The binder, a nanobody, covers a mostly helical surface of the twitching motility protein PilT from Bacteroidota, where leucine, valine and aromatic side chains lie among acidic residues.

Target sequence: MSHAFVDTNILIDLIADRKPFSRFAVELFEKAETNTVKLYTSSHSFATTHYLMKKYTGEKELRALLSDLLYFITIIPVDLNVIQKSLRSSYKDFEDAIQIMAAQSVSKISYLITRNIKDFRDCPIEVVAPDEFCSRVK

Starting nanobody: EVQLVESGGGLVQPGGSLRLSCAASGFTFSQYFMSWVRQAPGKGLEWIGRIFKDGTTDYNPSLKSLVTISRDNSKNTLYLQMNSLRAEDTATYYCARQIMRGYPFGYWGQGTTVTVSS

Folding the sequences together gives this model.
Amino acid sequence: MSHAFVDTNILIDLIADRKPFSRFAVELFEKAETNTVKLYTSSHSFATTHYLMKKYTGEKELRALLSDLLYFITIIPVDLNVIQKSLRSSYKDFEDAIQIMAAQSVSKISYLITRNIKDFRDCPIEVVAPDEFCSRVK
Amino acid sequence: EVQLVESGGGLVQPGGSLRLSCAASGFTFSQYFMSWVRQAPGKGLEWIGRIFKDGTTDYNPSLKSLVTISRDNSKNTLYLQMNSLRAEDTATYYCARQIMRGYPFGYWGQGTTVTVSS
Repeated sequence: MSHAFVDTNILIDLIADRKPFSRFAVELFEKAETNTVKLYTSSHSFATTHYLMKKYTGEKELRALLSDLLYFITIIPVDLNVIQKSLRSSYKDFEDAIQIMAAQSVSKISYLITRNIKDFRDCPIEVVAPDEFCSRVK
Repeated sequence: EVQLVESGGGLVQPGGSLRLSCAASGFTFSQYFMSWVRQAPGKGLEWIGRIFKDGTTDYNPSLKSLVTISRDNSKNTLYLQMNSLRAEDTATYYCARQIMRGYPFGYWGQGTTVTVSS
């Protein structure tokens, strides 16, 4: 079973139904439902998703949608070690650094799933788009 | 190919009860969450609830006292029991395989119509 970290933008694609990308996020989460893959995100990524979506979605509805995601995805705590490694990193985007360091804190994680491949160029975990990842783990 | 076929709809008197069935095929039924959704005439979709792989359930709070969702994995069948039916429960009822409530993606049946009328 493949273990994969899911970028914040994939969560937003799903929740906001961002076409044409939302269908690939749906397929990814269906593979988690069937135990084909195990999905992870960070506690910071989850909080960022709420922050970015709160201006478009009522609070009650947004929390219900986020609660539904917890049936499919495991939350990695962003602890002191993850923060320290992120602060010491050379990644330009600090939130991306947090996601990378959180993913690395779980040894089974072999993939980082994102549409923004270039933003994760130097990531030591294999970076892959959601549609490509889903085609591999049939 | 995924197929969901609802049955058991019809005319029922106020205060009556009705059990709807959904026959599933084309996928490993026992591995998926399953949902019931309804649409009253001229209204939007209303999520009723879902049943998880282990048989636990999660309901729309406004409908929780009126409905019970169950599944029989050996028959690939999803059920909706409705009690104390009212005219406002008149709707087309759909079973669905979906990952989130209110989400338009997923697999849906054609629906079965329930009419609550004297």

All structures and binding effects are computed estimates, and none has been tested experimentally. Numbering runs sequentially along each chain and follows no antibody scheme. Each mutant is made from, and compared with, the best design so far, called the parent sequence.

F52L replaces a CDR2 phenylalanine that rests against target Tyr71. The predicted affinity class is unaltered. Leucine reaches the same tyrosine, suggesting that this contact does not require an aromatic ring. The parent sequence keeps Phe52.

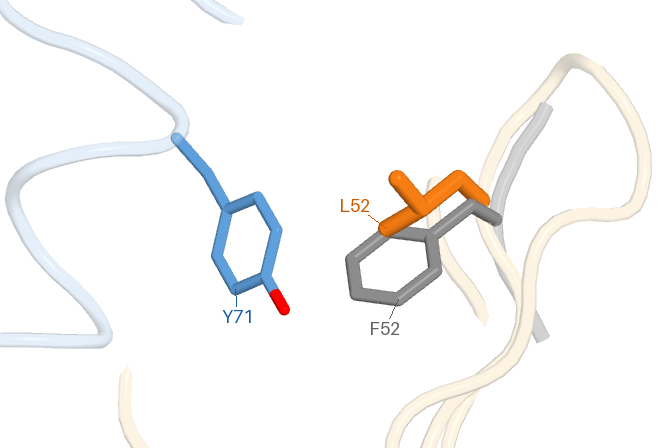
F52L beside target Tyr71, with the old side chain in gray, the new one in orange and target residues in blue. Only one of the repeated predictions is pictured each time, with dashes for its possible hydrogen bonds; the discussion ignores those that don't recur across predictions.

Y32N changes a CDR1 tyrosine that lies against target Glu33 and Thr34. Owing to this mutation, the complex is predicted to weaken. The mutant cannot be placed reliably on the target, so its contacts are unknown, but asparagine may be too small to cover the surface that the ring occupies.

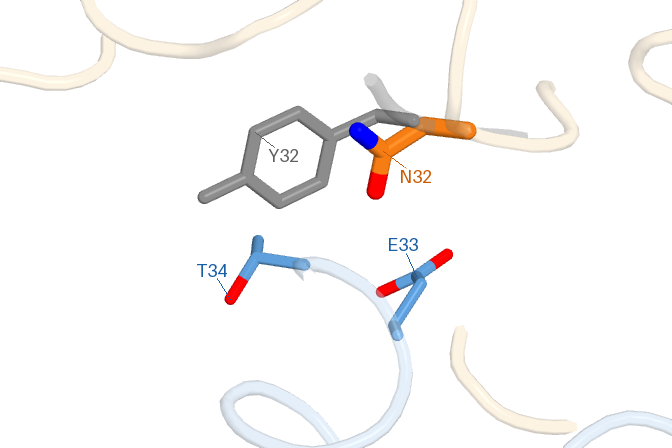
Y32N with target Glu33 and Thr34.

Y103Q replaces a CDR3 tyrosine that touches target Leu14 and Val26 and hydrogen bonds to the Leu14 backbone. For this mutant, predicted affinity rises relative to the parent sequence. Gln103 only grazes Leu14, but binder Arg97 gains a salt bridge to target Glu30. Removing the ring may let the loop settle where those charges can pair. Y103Q is carried forward.

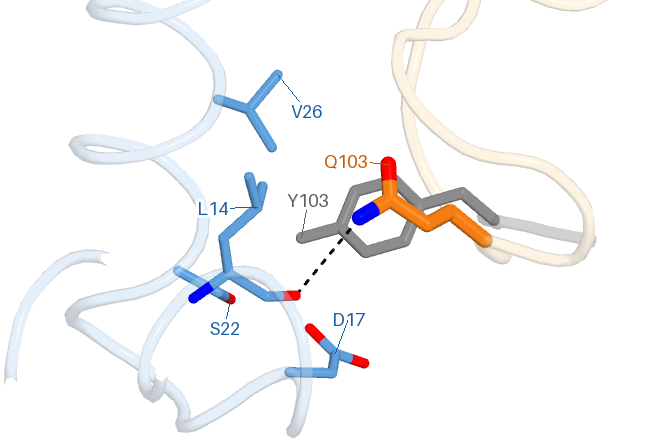
Y103Q with target Leu14, Asp17, Ser22 and Val26.

Y32G/M100L alters both the tyrosine beside target Glu33 and Thr34 and a CDR3 methionine nestled among target Leu14, Ile15, Leu65, Asp68 and Leu69. The mutant is predicted to bind more loosely than the parent sequence. No dependable binding geometry emerges. Loss of the Tyr32 ring would fit the Y32N result, although this comparison cannot separate the two mutations.

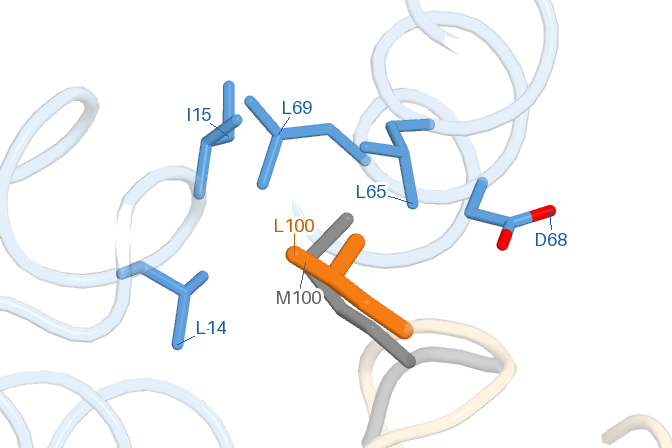
M100L with target Leu14, Ile15, Leu65, Asp68 and Leu69.

F52L, now alongside Gln103, again replaces the ring that meets target Tyr71. Here it is expected to improve binding, and it joins the parent sequence. Leu52 keeps the same partner, so the contacts do not explain the gain. The contrast with the earlier F52L mutant suggests that a mutation's value can depend on the rest of the binder.

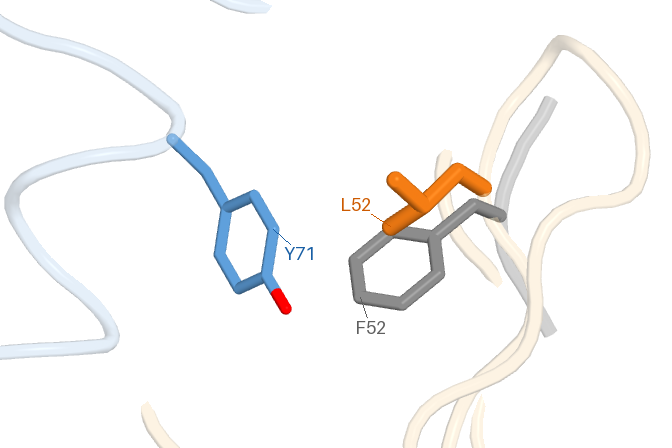
F52L with target Tyr71.

R101W replaces a CDR3 arginine that contacts target Ala64 and holds target Asp68 through packing, a salt bridge and a hydrogen bond from its own backbone. The predicted affinity class is severely compromised. The mutant has no trustworthy placement. Tryptophan cannot pair with the aspartate's charge, and its rigid bulk may fit poorly where a flexible side chain lay.

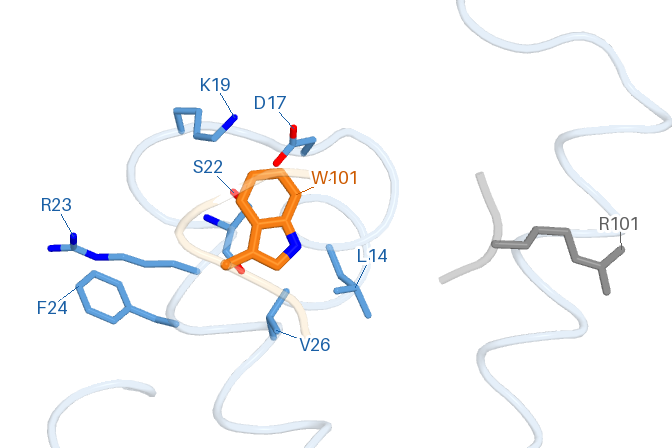
R101W laid onto the parent sequence's pose, with target residues including Leu14, Asp17, Arg23 and Val26.

F33R changes a CDR1 phenylalanine that lies against target Glu33, Tyr71 and Phe72, with its backbone hydrogen bonded to Glu33. With this mutation, the modeled complex weakens greatly. Arginine keeps these contacts and adds a salt bridge to Glu33, but binder Tyr32 loses contact with that glutamate, and binder Arg50 with target Tyr71. The new charge pair probably cannot repay the cost of putting a charged group against an aromatic patch.

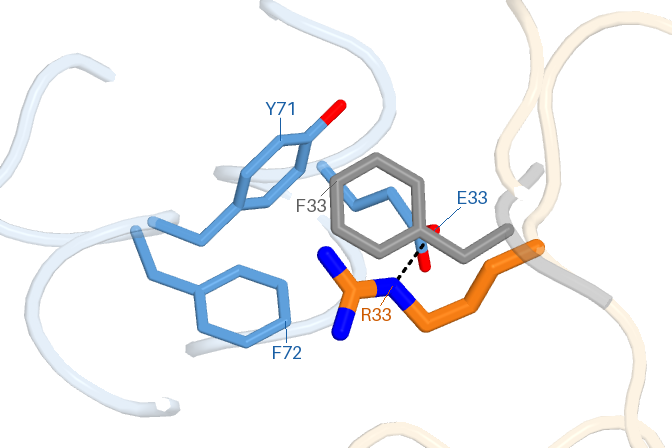
F33R with target Glu33, Tyr71 and Phe72.

K53R exchanges a CDR2 lysine that hydrogen bonds to the backbone of target Glu33. Computed affinity falls far below that of the parent sequence. The structure is too uncertain to assign contacts. Since the positive charge is preserved, the site may depend on the reach and compact tip of lysine, which arginine's broad guanidinium group does not reproduce.

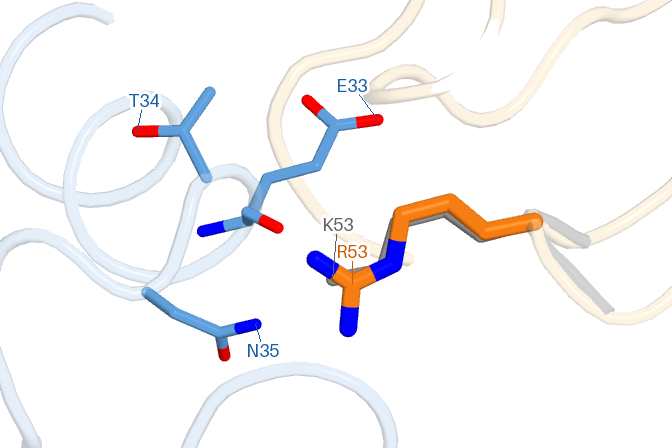
K53R laid onto the parent sequence's pose, with target Glu33, Thr34 and Asn35.

F33I/F105Y changes the ring against target Glu33, Tyr71 and Phe72, together with a CDR3 ring against target Leu14, Asp17 and Val26. The prediction is a looser complex than the parent sequence forms. Tyr105 keeps its neighbors and adds a hydrogen bond to the Leu14 backbone. Ile33 retains the backbone bond to Glu33, but its side chain reaches only Phe72, and binder Asp58 loses its hydrogen bond to Tyr71. These losses may outweigh the added bond, though neither mutation is tested alone.

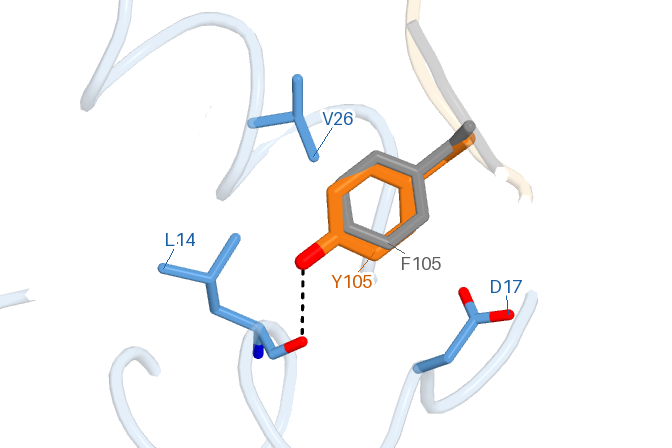
F105Y with target Leu14, Asp17 and Val26.

G102L adds a side chain at a CDR3 glycine that has no persistent contact with the target. The mutation is predicted to improve binding and is retained. Leu102 has no lasting partner either, but binder Gln31 now meets target Thr34, and binder Asp58 no longer sits near the like charge of target Asp68. The benefit is probably indirect, perhaps because leucine restricts a loop that glycine leaves flexible.

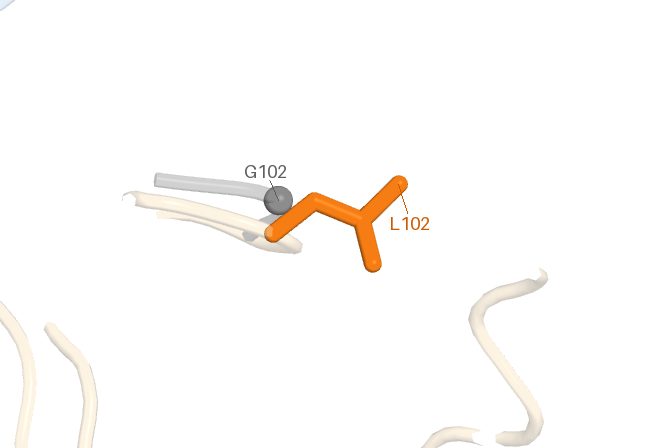
G102L, with no target residue near enough to be drawn.

D58S shortens the CDR2 aspartate that hydrogen bonds to target Tyr71. The computed affinity class is heavily compromised. Ser58 makes no sustained contact, and binder Gln31 and Met100 lose their contacts with target Thr34 and Ile15, respectively. The backbone bond from binder Arg101 to target Asp68 also disappears, suggesting that Asp58 helps to position the wider interface.

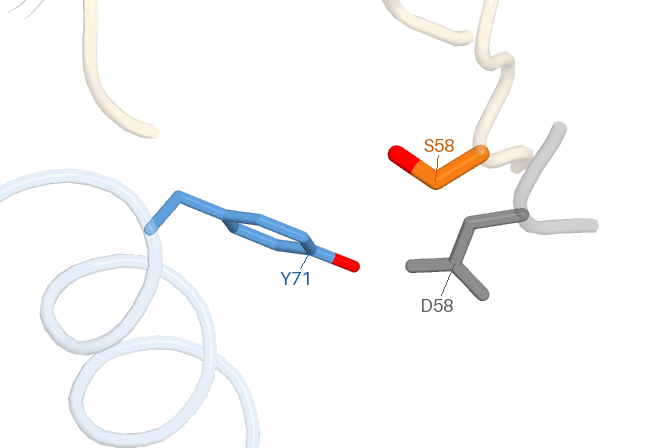
D58S with target Tyr71.

R97L replaces the CDR3 arginine that forms a salt bridge with target Glu30. As a result, the complex is expected to weaken substantially. No reliable arrangement is found for the mutant. A likely cause is that leucine offers the glutamate neither a positive charge nor a side-chain hydrogen bond.

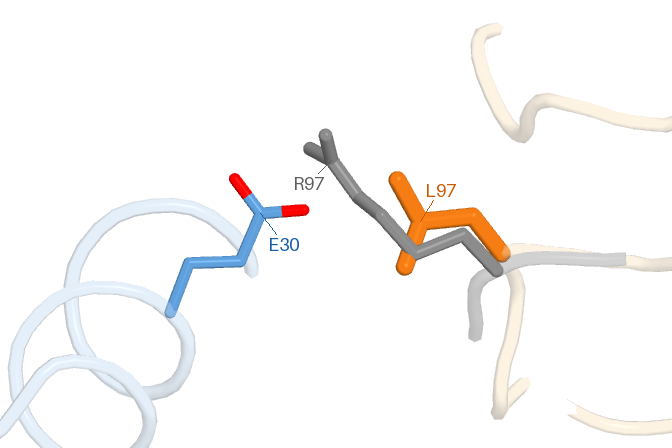
R97L laid onto the parent sequence's pose, with target Glu30.

Q31R lengthens a CDR1 side chain that touches target Thr34. Predicted affinity stays about level with that of the parent sequence. Arg31 keeps the contact and hydrogen bonds to the Thr34 backbone, while binder Phe33 gains packing against target Glu33. However, binder Asp58 again approaches target Asp68, and their repulsion may offset these additions. The parent sequence keeps Gln31.

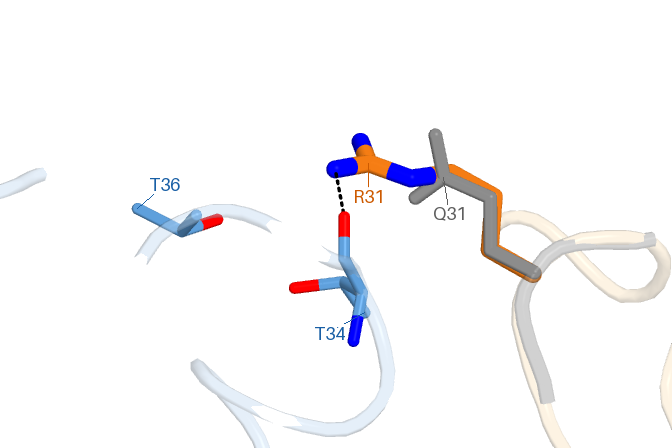
Q31R with target Thr34 and Thr36.

R97E reverses the charge of the arginine paired with target Glu30. This mutant is modeled as a far looser binder than the parent sequence. Glu97 lies near target Glu30 and Glu33, and the contacts of binder Gln31 with target Thr34 and binder Met100 with target Ile15 are lost. Together with R97L, this suggests that the acidic patch needs a positive partner here.

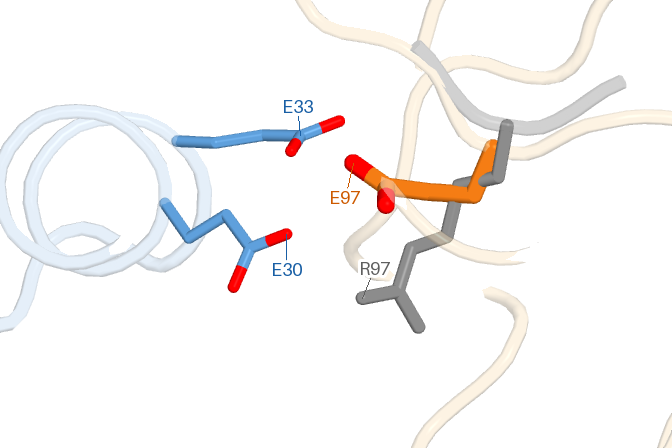
R97E with target Glu30 and Glu33.

I99P/Y107W changes a CDR3 isoleucine seated against target Phe29, Glu30 and Phe72, and a tyrosine in the same loop that only brushes Glu30. The pair is predicted to impair binding severely. Pro99 reaches only Phe72, and Trp107 has no stable partner. Binder Arg97 loses its salt bridge and binder Asp58 its hydrogen bond. Proline may both reduce packing and distort the loop, but a contribution from tryptophan cannot be excluded.

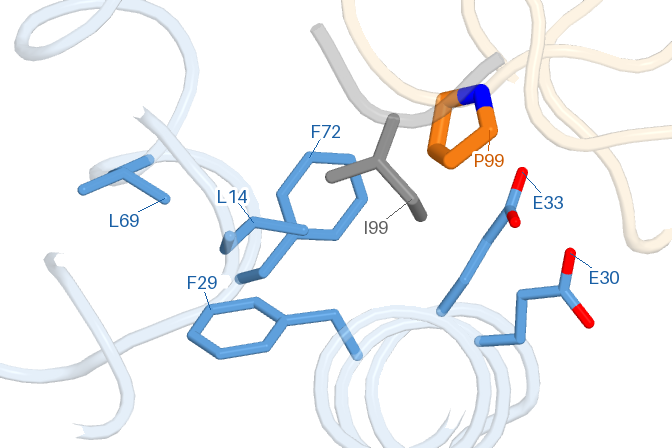
I99P with target residues including Phe29, Glu30 and Phe72.

M100L/Q103S replaces the methionine among target Leu14, Ile15, Leu65, Asp68 and Leu69, along with a glutamine that now has no regular target contact. The predicted affinity class is improved, and both mutations enter the parent sequence. Leu100 keeps the methionine's neighbors, and Ser103 remains without a partner. Binder Arg50 gains packing against target Asp68, and binder Phe105 against target Arg23, although binder Gln31 leaves target Thr34 and binder Asp58 nears Asp68. Leucine may fill the hydrophobic site with less loss of flexibility, or serine may give the loop room; the two effects are not separated.

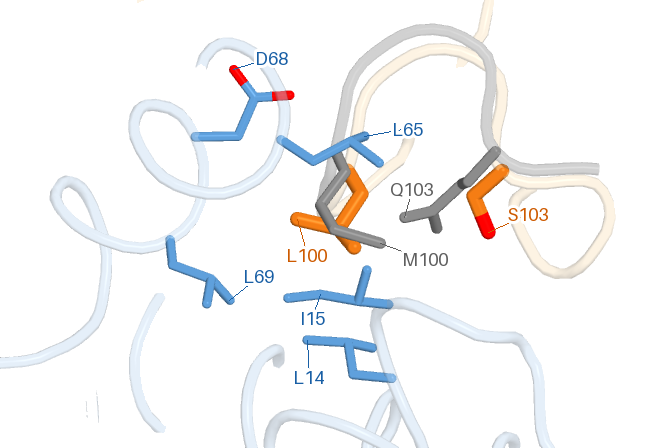
M100L/Q103S with target Leu14, Ile15, Leu65, Asp68 and Leu69.

D58V replaces the aspartate that hydrogen bonds to target Tyr71 while lying near the negative charge of target Asp68. Owing to this mutation, the predicted complex weakens. Valine only skims Tyr71, and binder Arg50 loses its packing against both target residues. As with D58S, the hydrogen bond appears important, here seemingly more so than relief from charge repulsion.

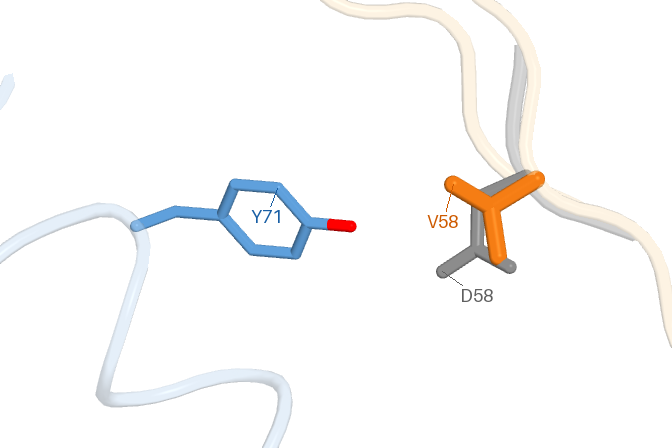
D58V with target Tyr71.

The best design overall carries F52L/M100L/G102L/Y103S relative to the starting nanobody. It is predicted to bind far better than the start, and its interface is modeled with confidence.

Final sequence: EVQLVESGGGLVQPGGSLRLSCAASGFTFSQYFMSWVRQAPGKGLEWIGRILKDGTTDYNPSLKSLVTISRDNSKNTLYLQMNSLRAEDTATYYCARQILRLSPFGYWGQGTTVTVSS

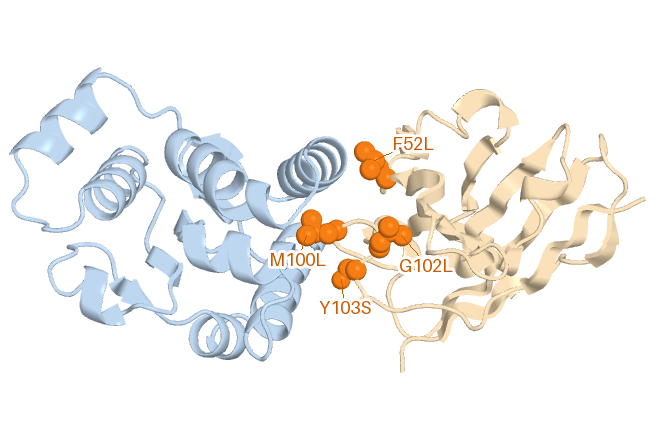
The final complex, with the target in pale blue, the binder in pale orange and side chains that differ from the start as orange spheres.

On this PilT surface, the predictions favor hydrophobic packing flanked by well-placed positive charges. Binder Leu100 occupies the site formed by target Leu14, Ile15, Leu65 and Leu69, while binder Ile99, Phe33 and Leu52 together cover target Phe29, Tyr71 and Phe72. The rings of binder Tyr32 and Phe105 extend the coverage to target Thr34 and Val26, respectively. Binder Arg97 pairs with target Glu30, and binder Arg50 and Arg101 with target Asp68. For hydrogen bonding, the preferred binder residues are Lys53, toward the backbone of target Glu33, and Asp58, toward target Tyr71. Leucine at binder position 102 and a polar residue smaller than tyrosine at 103 are favored without direct contact, possibly through loop shape.

The predictions argue against removing the positive charge at binder positions 97 or 101, shrinking Tyr32, charging position 33, exchanging Lys53 for arginine or giving up the Asp58 hydrogen bond. Isoleucine at 33 and proline at 99 are also suspect, though each appears only in a double mutant. An added salt bridge or hydrogen bond does not ensure better predicted binding, particularly when neighboring contacts are lost with it.